# Mutating a minibinder against UPF0235 protein J2S73_003547

The target is UPF0235 protein J2S73_003547 from Amorphus.

Target sequence: MAARDGGGLAVRVRLTPKSGRDGVDGLKTLSDGSVVIAARVRAVPDKNAANRALEAVLAKHFALPKSAVGISSGHTARLKTVRLDGDPATLEAALADLPKL

Starting binder sequence: QMPEQEVIERLEIIERGLQSQQRTLYSPKAGGISKQKLKNAIKILKNLYRFAKRVLANSKGYSGATKRFIRRLARMARQLIRRARQLIAAQ

Here is the predicted structure of the unmutated complex.
């Protein structure tokens, strides 16, 4: 789900585009047992629109500036790795309060 | 209902986040924290407080030690929110 990375946190996210809302839904366990953040955006699955919307959703959820949030892998995939540049203990706490789906 | 062991594990992670916020908000340099950073801290702290309250509301059957842990973290989050608001008001 999450790993500390260079003074920040790398998180795995499953993105659902073209949804009725922007937001973080909670933690989802995938079939291989790994846990990811489930997020949704209204943006259509075009080249960069869904990715920019995801970065904004995560910045809002983790109370970070948008410049502190970046997709590091999976730019064209639903399952992405996102780097969060902030205090790892605070970011980990913000993950620990999410509901399991 | 979340299993008690899972609750304890999440609370330990949350406690470390609250302790990190406490070090920041009560540091000698806390008066220099920007209003926006303080508002961001309040947002996170409110989410942690609400989580603790929800877990406590659904804690039937948990040990007394676990319930005390939940209550302590809820109080800590509330105290940190008040401190962050004091720092905003001082600007």
């Amino acid at each position: 789900m999450a790993a500390r990375d260079g003074g920040g946190l790398a998180v795995r996210v499953r993105l659902t585009p073209k949804s009725g809302r922007d937001g973080v839904d909670g933690l989802k366990t995938l079939s291989d047992g790994s846990v990811v953040i489930a997020a949704r955006v209204r943006a259509v699955p075009d080249k960069n629109a869904a990715n920019r919307a995801l970065e904004a959703v995560l910045a809002k959820h983790f109370a970070l500036p948008k410049s502190a949030v970046g997709i590091s892998s999976g730019h064209t995939a639903r399952l992405k790795t996102v780097r969060l540049d902030g205090d790892p203990a605070t970011l980990e706490a913000a993950l620990a309060d999410l509901p399991k789906l | 209902q979340m299993p008690e062991q899972e609750v304890i594990e999440r609370l330990e992670i949350i406690e470390r986040g609250l302790q990190s916020q406490q070090r920041t908000l009560y540091s000698p340099k806390a008066g220099g924290i920007s209003k926006q950073k303080l508002k961001n801290a309040i947002k996170i702290l409110k989410n942690l407080y609400r989580f603790a309250k929800r877990v406590l509301a659904n804690s039937k059957g948990y040990s007394g030690a676990t319930k005390r842990f939940i209550r302590r973290l809820a109080r800590m989050a509330r105290q940190l929110i008040r401190r962050a608001r004091q720092l905003i008001a001082a600007q």

All structures and binding outcomes here are computed predictions, untested by experiment.

## T24K

The first candidate, T24K, is predicted to bind far worse than the starting design. T24, in the binder's first helix, has no stable contact with the target, yet with lysine there the binder cannot be placed reliably. The contacts do not explain why.

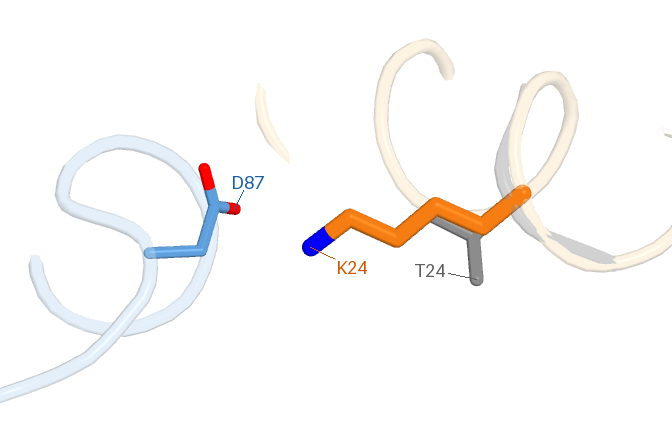
T24K overlaid on the earlier pose near target D87, with the old side chain gray, the new one orange and the target blue. Here and below, any dashes link polar atoms that lie close in one sampled model; some don't hold up in repeat predictions, and the text doesn't count them.

## R10Y

Predicted affinity falls steeply with R10Y in helix 1. The arginine rests against target A96 and hydrogen-bonds to the backbone of target A96 and L98. Tyrosine lies against target A96 and K100 without those bonds, and binder I14 loses touch with A96. An aromatic surface seems a poor substitute for a flexible donor that reaches the backbone.

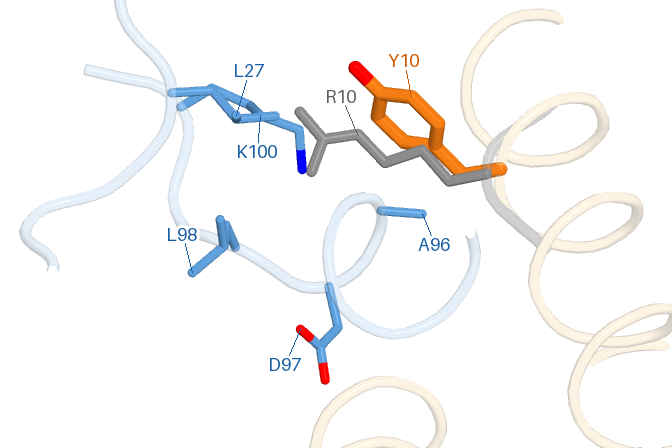
R10Y beside target A96, D97, L98 and K100.

## R10Q and L48H

Together, R10Q and L48H come out far behind in the prediction. The shorter glutamine only grazes target A96 and K100, giving up the backbone bonds. In helix 2, L48 sits against target A93 and D97; histidine keeps the A93 contact and hydrogen-bonds to D97. Binder Q21 also loses its bond to target T90. Either mutation could be responsible.

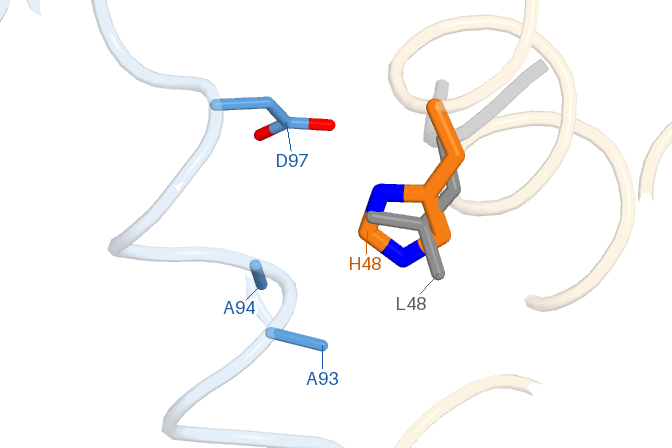
L48H beside target A93, A94 and D97.

## S20R and F51Y

Combining S20R with F51Y is predicted to be severely damaging. Originally, S20 in helix 1 hydrogen-bonds to target D87, and F51 in helix 2 leans on target D97. The candidate has no dependable bound arrangement. Arginine may be too large for the serine's place, but the tyrosine's added hydroxyl could also matter.

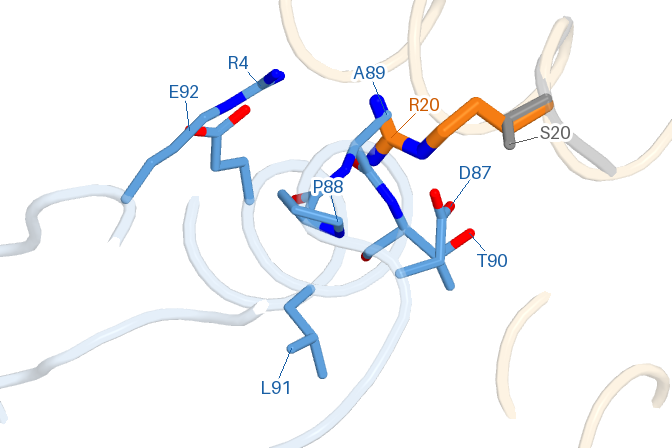
S20R overlaid on the earlier pose, near target R4 and D87 through E92.

## I14M

I14M is predicted to diminish binding greatly. From helix 1, I14 nestles against target A93 and A96, whereas methionine only brushes A93. Binder K43 also loses its hydrogen bond to the backbone of target K60, and binder L48 its contact with target D97. The small alanines probably suit isoleucine's compact shape better than a long, flexible chain.

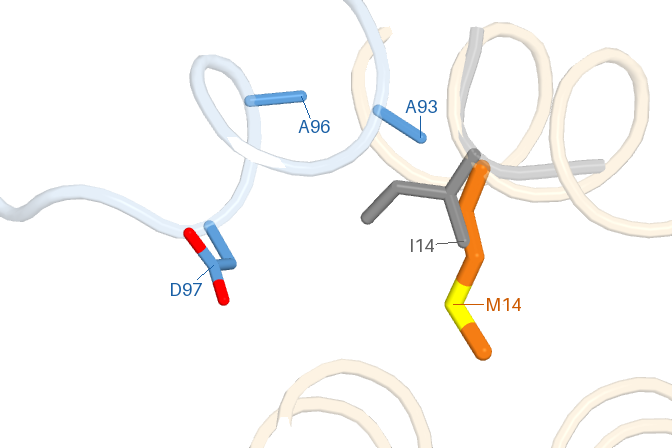
I14M beside target A93, A96 and D97.

## I44Y

The I44Y candidate is predicted to bind much worse. I44, in helix 2, makes hydrophobic contact with target F62 and A63, and tyrosine leaves the binder's position uncertain. The bulky ring may not fit, or its hydroxyl may be costly to bury.

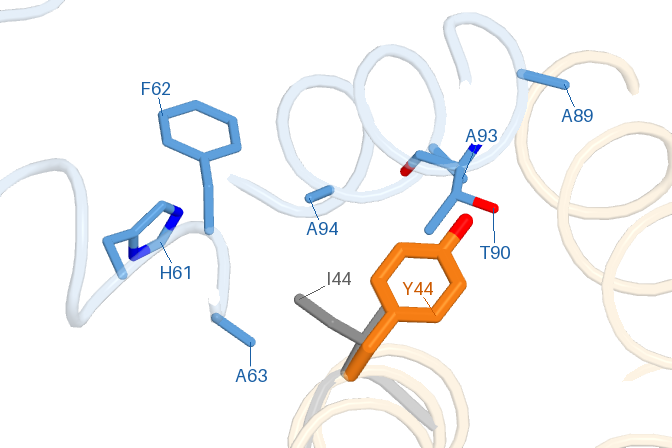
I44Y overlaid on the earlier pose, among target residues including F62, A63, T90 and A93.

## R16K and N40D

With R16K and N40D, predicted affinity drops sharply. R16 in helix 1 only skims target A89, while N40 in helix 2 touches target A63 and hydrogen-bonds to its backbone. No convincing complex emerges for the pair. Aspartate lacks asparagine's side-chain donor, a plausible cause, though the mutations are not tested separately.

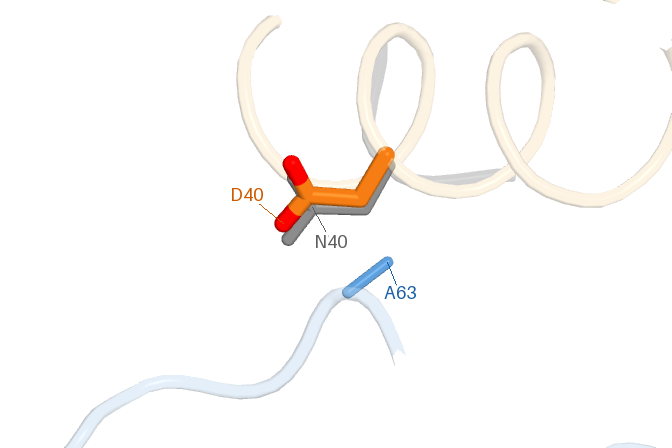
N40D overlaid on the earlier pose beside target A63.

## I44F

I44F lands far behind in the prediction. Isoleucine's fit against target F62 and A63 again gives way to an unresolved binding mode. Because phenylalanine has no hydroxyl, the size and shape of the ring are the likelier problem for both aromatic replacements.

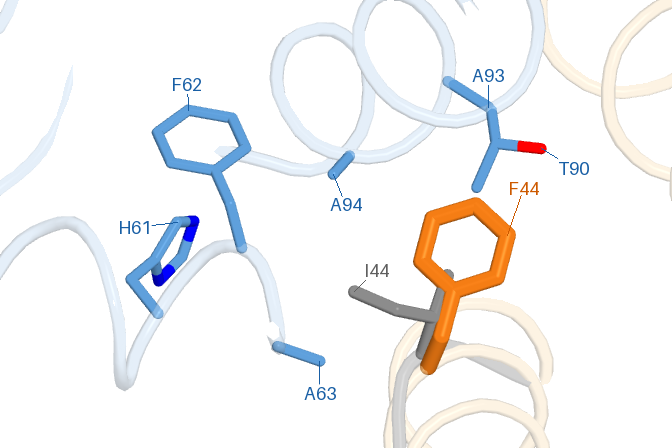
I44F overlaid on the earlier pose, near target H61, F62, A63 and A94.

## I14T

The mutation I14T is predicted to be highly damaging. Isoleucine covers target A93 and A96, but with threonine the binder finds no reliable placement. Threonine keeps the branch near the backbone while being smaller and polar, which suggests that this position needs nonpolar bulk as well as shape.

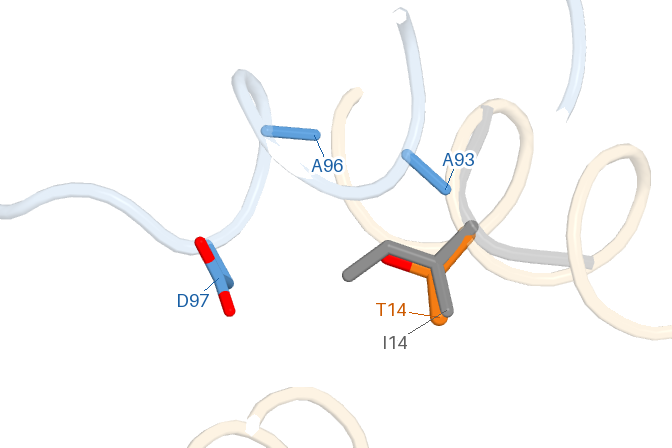
I14T overlaid on the earlier pose beside target A93, A96 and D97.

## E6K and L48I

A candidate carrying E6K and L48I is predicted to bind far worse, so the starting sequence remains the best design so far. E6 in helix 1 forms a salt bridge with target K100; lysine, now of like charge, makes no lasting contact. Binder I48 has a backbone hydrogen bond to target D97 but loses leucine's packing against A93 and D97. Both losses may contribute.

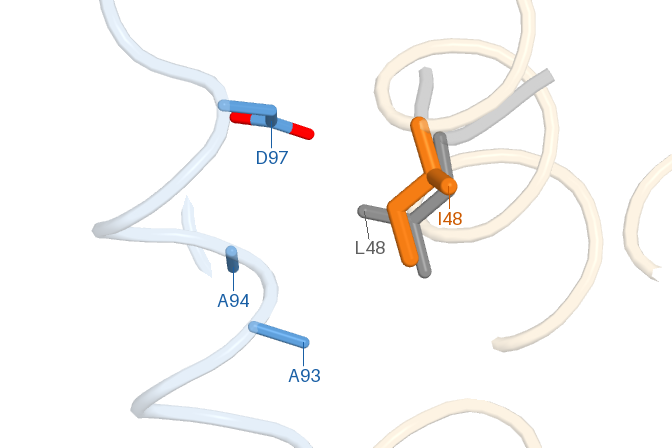
L48I beside target A93, A94 and D97.

## E12R and K46R

The pairing of E12R and K46R is predicted to be advantageous, and both are carried forward in the best design so far. Neither position 12 in helix 1 nor position 46 in helix 2 contacts the target steadily, before or after. The first mutation reverses a charge and the second preserves one, but direct contacts cannot account for the gain.

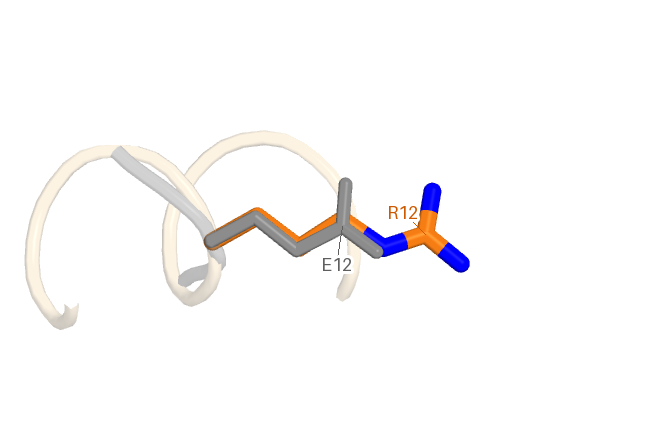
E12R, with no target residue close enough to draw.

## I13Y and I14L

Adding I13Y and I14L to this new background lowers predicted affinity drastically. In helix 1, I13 lies against target E92 and A96, next to I14 on target A93 and A96. The altered binder cannot be positioned with confidence. Enlarging one side chain or moving the other's branch could spoil the fit against the target helix.

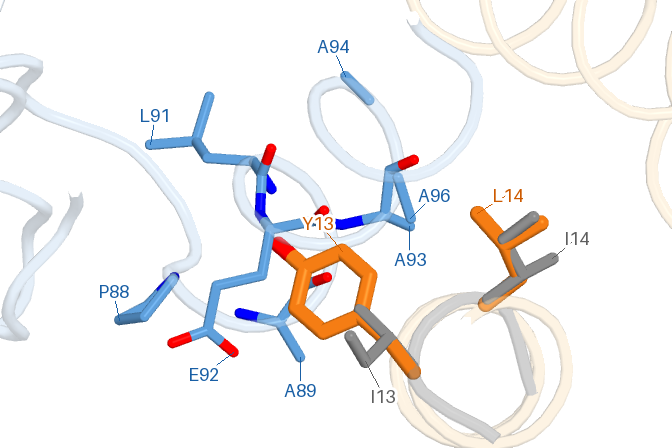
I13Y and I14L overlaid on the earlier pose, near target E92, A93 and A96.

## R10K and Q21N

R10K with Q21N is predicted to be tolerated, about level with the best design so far, and is not adopted. Lysine keeps the hydrogen bond to the backbone of target A96, though not to L98. Asparagine, like the glutamine it replaces in helix 1, bonds to target T90. Retaining a long, positive donor and an amide apparently preserves enough of the interface.

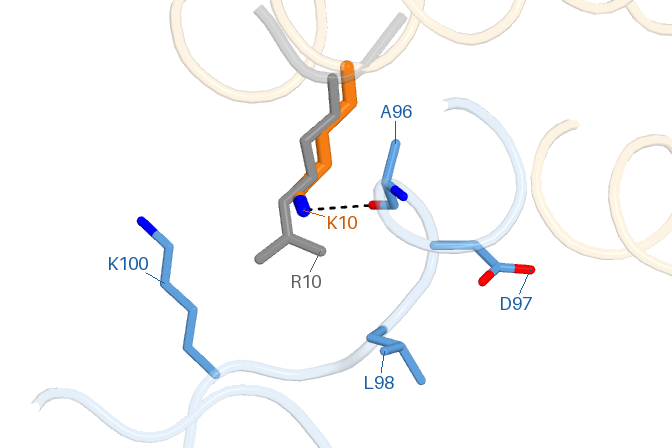
R10K beside target A96, D97, L98 and K100.

## E9R

E9R comes out far behind in the prediction. E9 in helix 1 has no persistent target partner, yet arginine leaves the complex poorly defined. The contacts offer no explanation, but the result cautions against assuming that added positive charge helps everywhere on this helix.

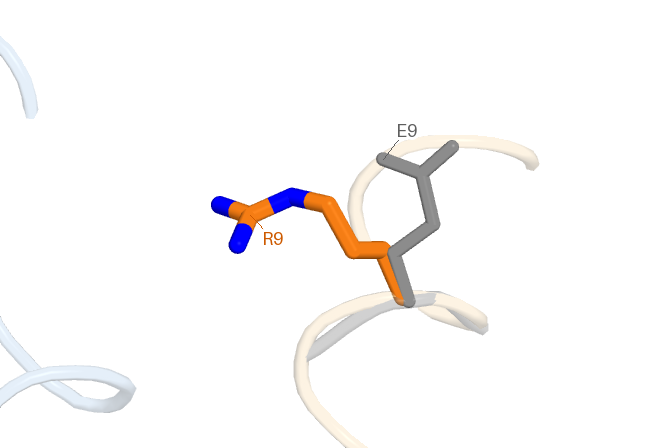
E9R overlaid on the earlier pose, with no target residue close enough to draw.

## Q21S and N47S

Predicted affinity falls with Q21S and N47S, and neither is kept. At binder position 21, serine loses the hydrogen bond to target T90, probably for lack of reach. In helix 2, N47 hardly meets target D97, while S47 hydrogen-bonds to it. The lost bond may outweigh the new one, although the pair leaves that unsettled.

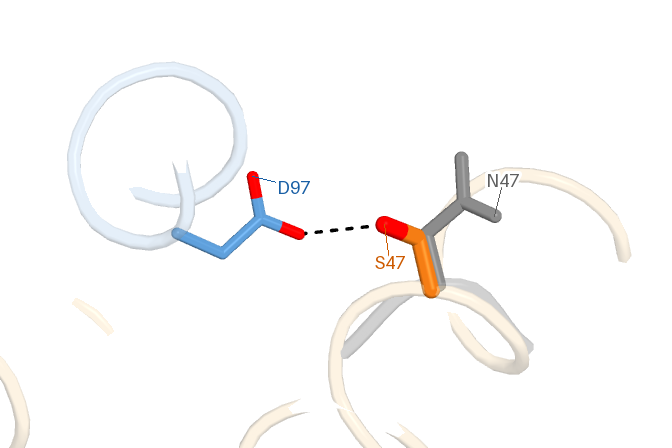
N47S beside target D97.

## R46K

The reversion R46K leaves predicted binding essentially unchanged, and the best design so far retains R46. Neither side chain engages the target steadily. Since this candidate differs from the start only by E12R, that mutation probably supplies the earlier gain.

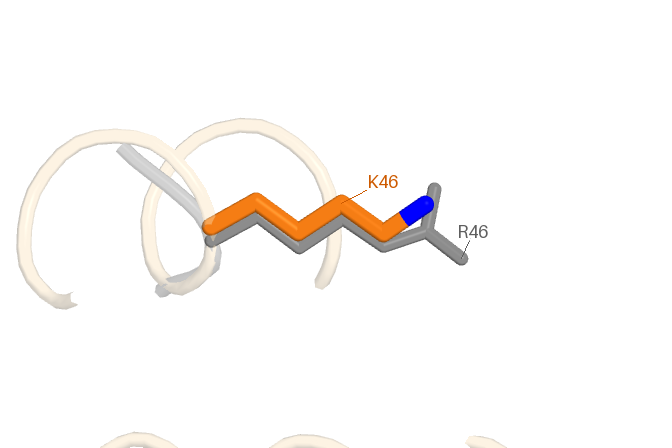
R46K, with no target residue close enough to draw.

## N47R

N47R is predicted to boost binding and is carried forward. Where asparagine only grazes target D97, arginine forms a salt bridge with it. It also lies along target H61 and A94, hydrogen-bonding to their backbones and to the H61 side chain. Its reach and charge appear to outweigh the hydrogen bonds lost from binder N40 and K43 to the backbone of target A63 and K60, respectively.

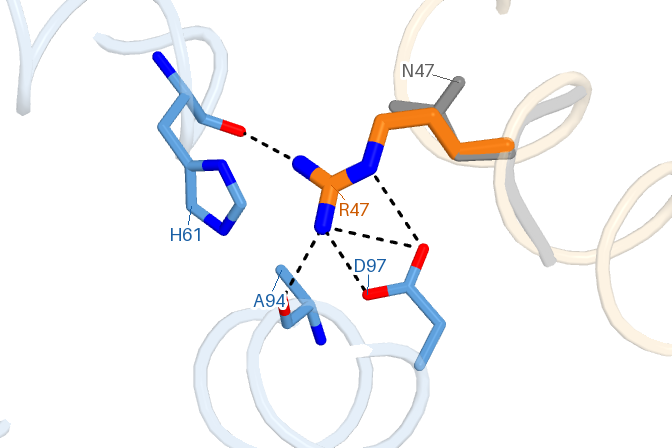
N47R beside target H61, A94 and D97.

## The resulting design

The best design overall carries E12R, K46R and N47R. It is predicted to bind far better than the start, with a confidently modelled interface.

Final binder sequence: QMPEQEVIERLRIIERGLQSQQRTLYSPKAGGISKQKLKNAIKILRRLYRFAKRVLANSKGYSGATKRFIRRLARMARQLIRRARQLIAAQ

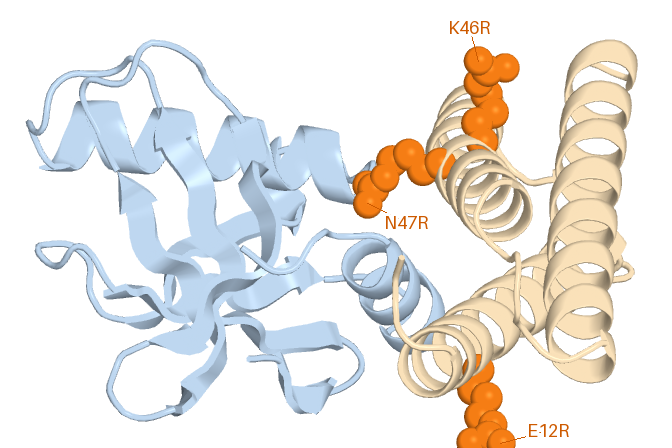
The final complex, with the target pale blue, the binder pale orange and the mutated side chains as orange spheres.

## What this target wants from a binder

The predictions favor compact hydrophobic side chains against the target's alanine-rich surface: binder I13 and I14 over target E92, A93 and A96, and binder I44 against target F62 and A63. Binder L48 and F51 extend this packing to target A93 and D97.

Around that core, they favor arginine at binder position 47, linking target H61, A94 and D97; a long, positive donor at 10 for the backbone of target A96; and an amide at 21 for target T90. Binder E6 and S20 pair with target K100 and D87, though neither is tested alone. Arginine at binder position 12 seems helpful without a steady contact.

The predictions argue against aromatic rings at binder position 44, tyrosine at 10, and methionine or threonine at 14. They also disfavor E9R and T24K, so even positions without a steady target contact need checking before they are changed.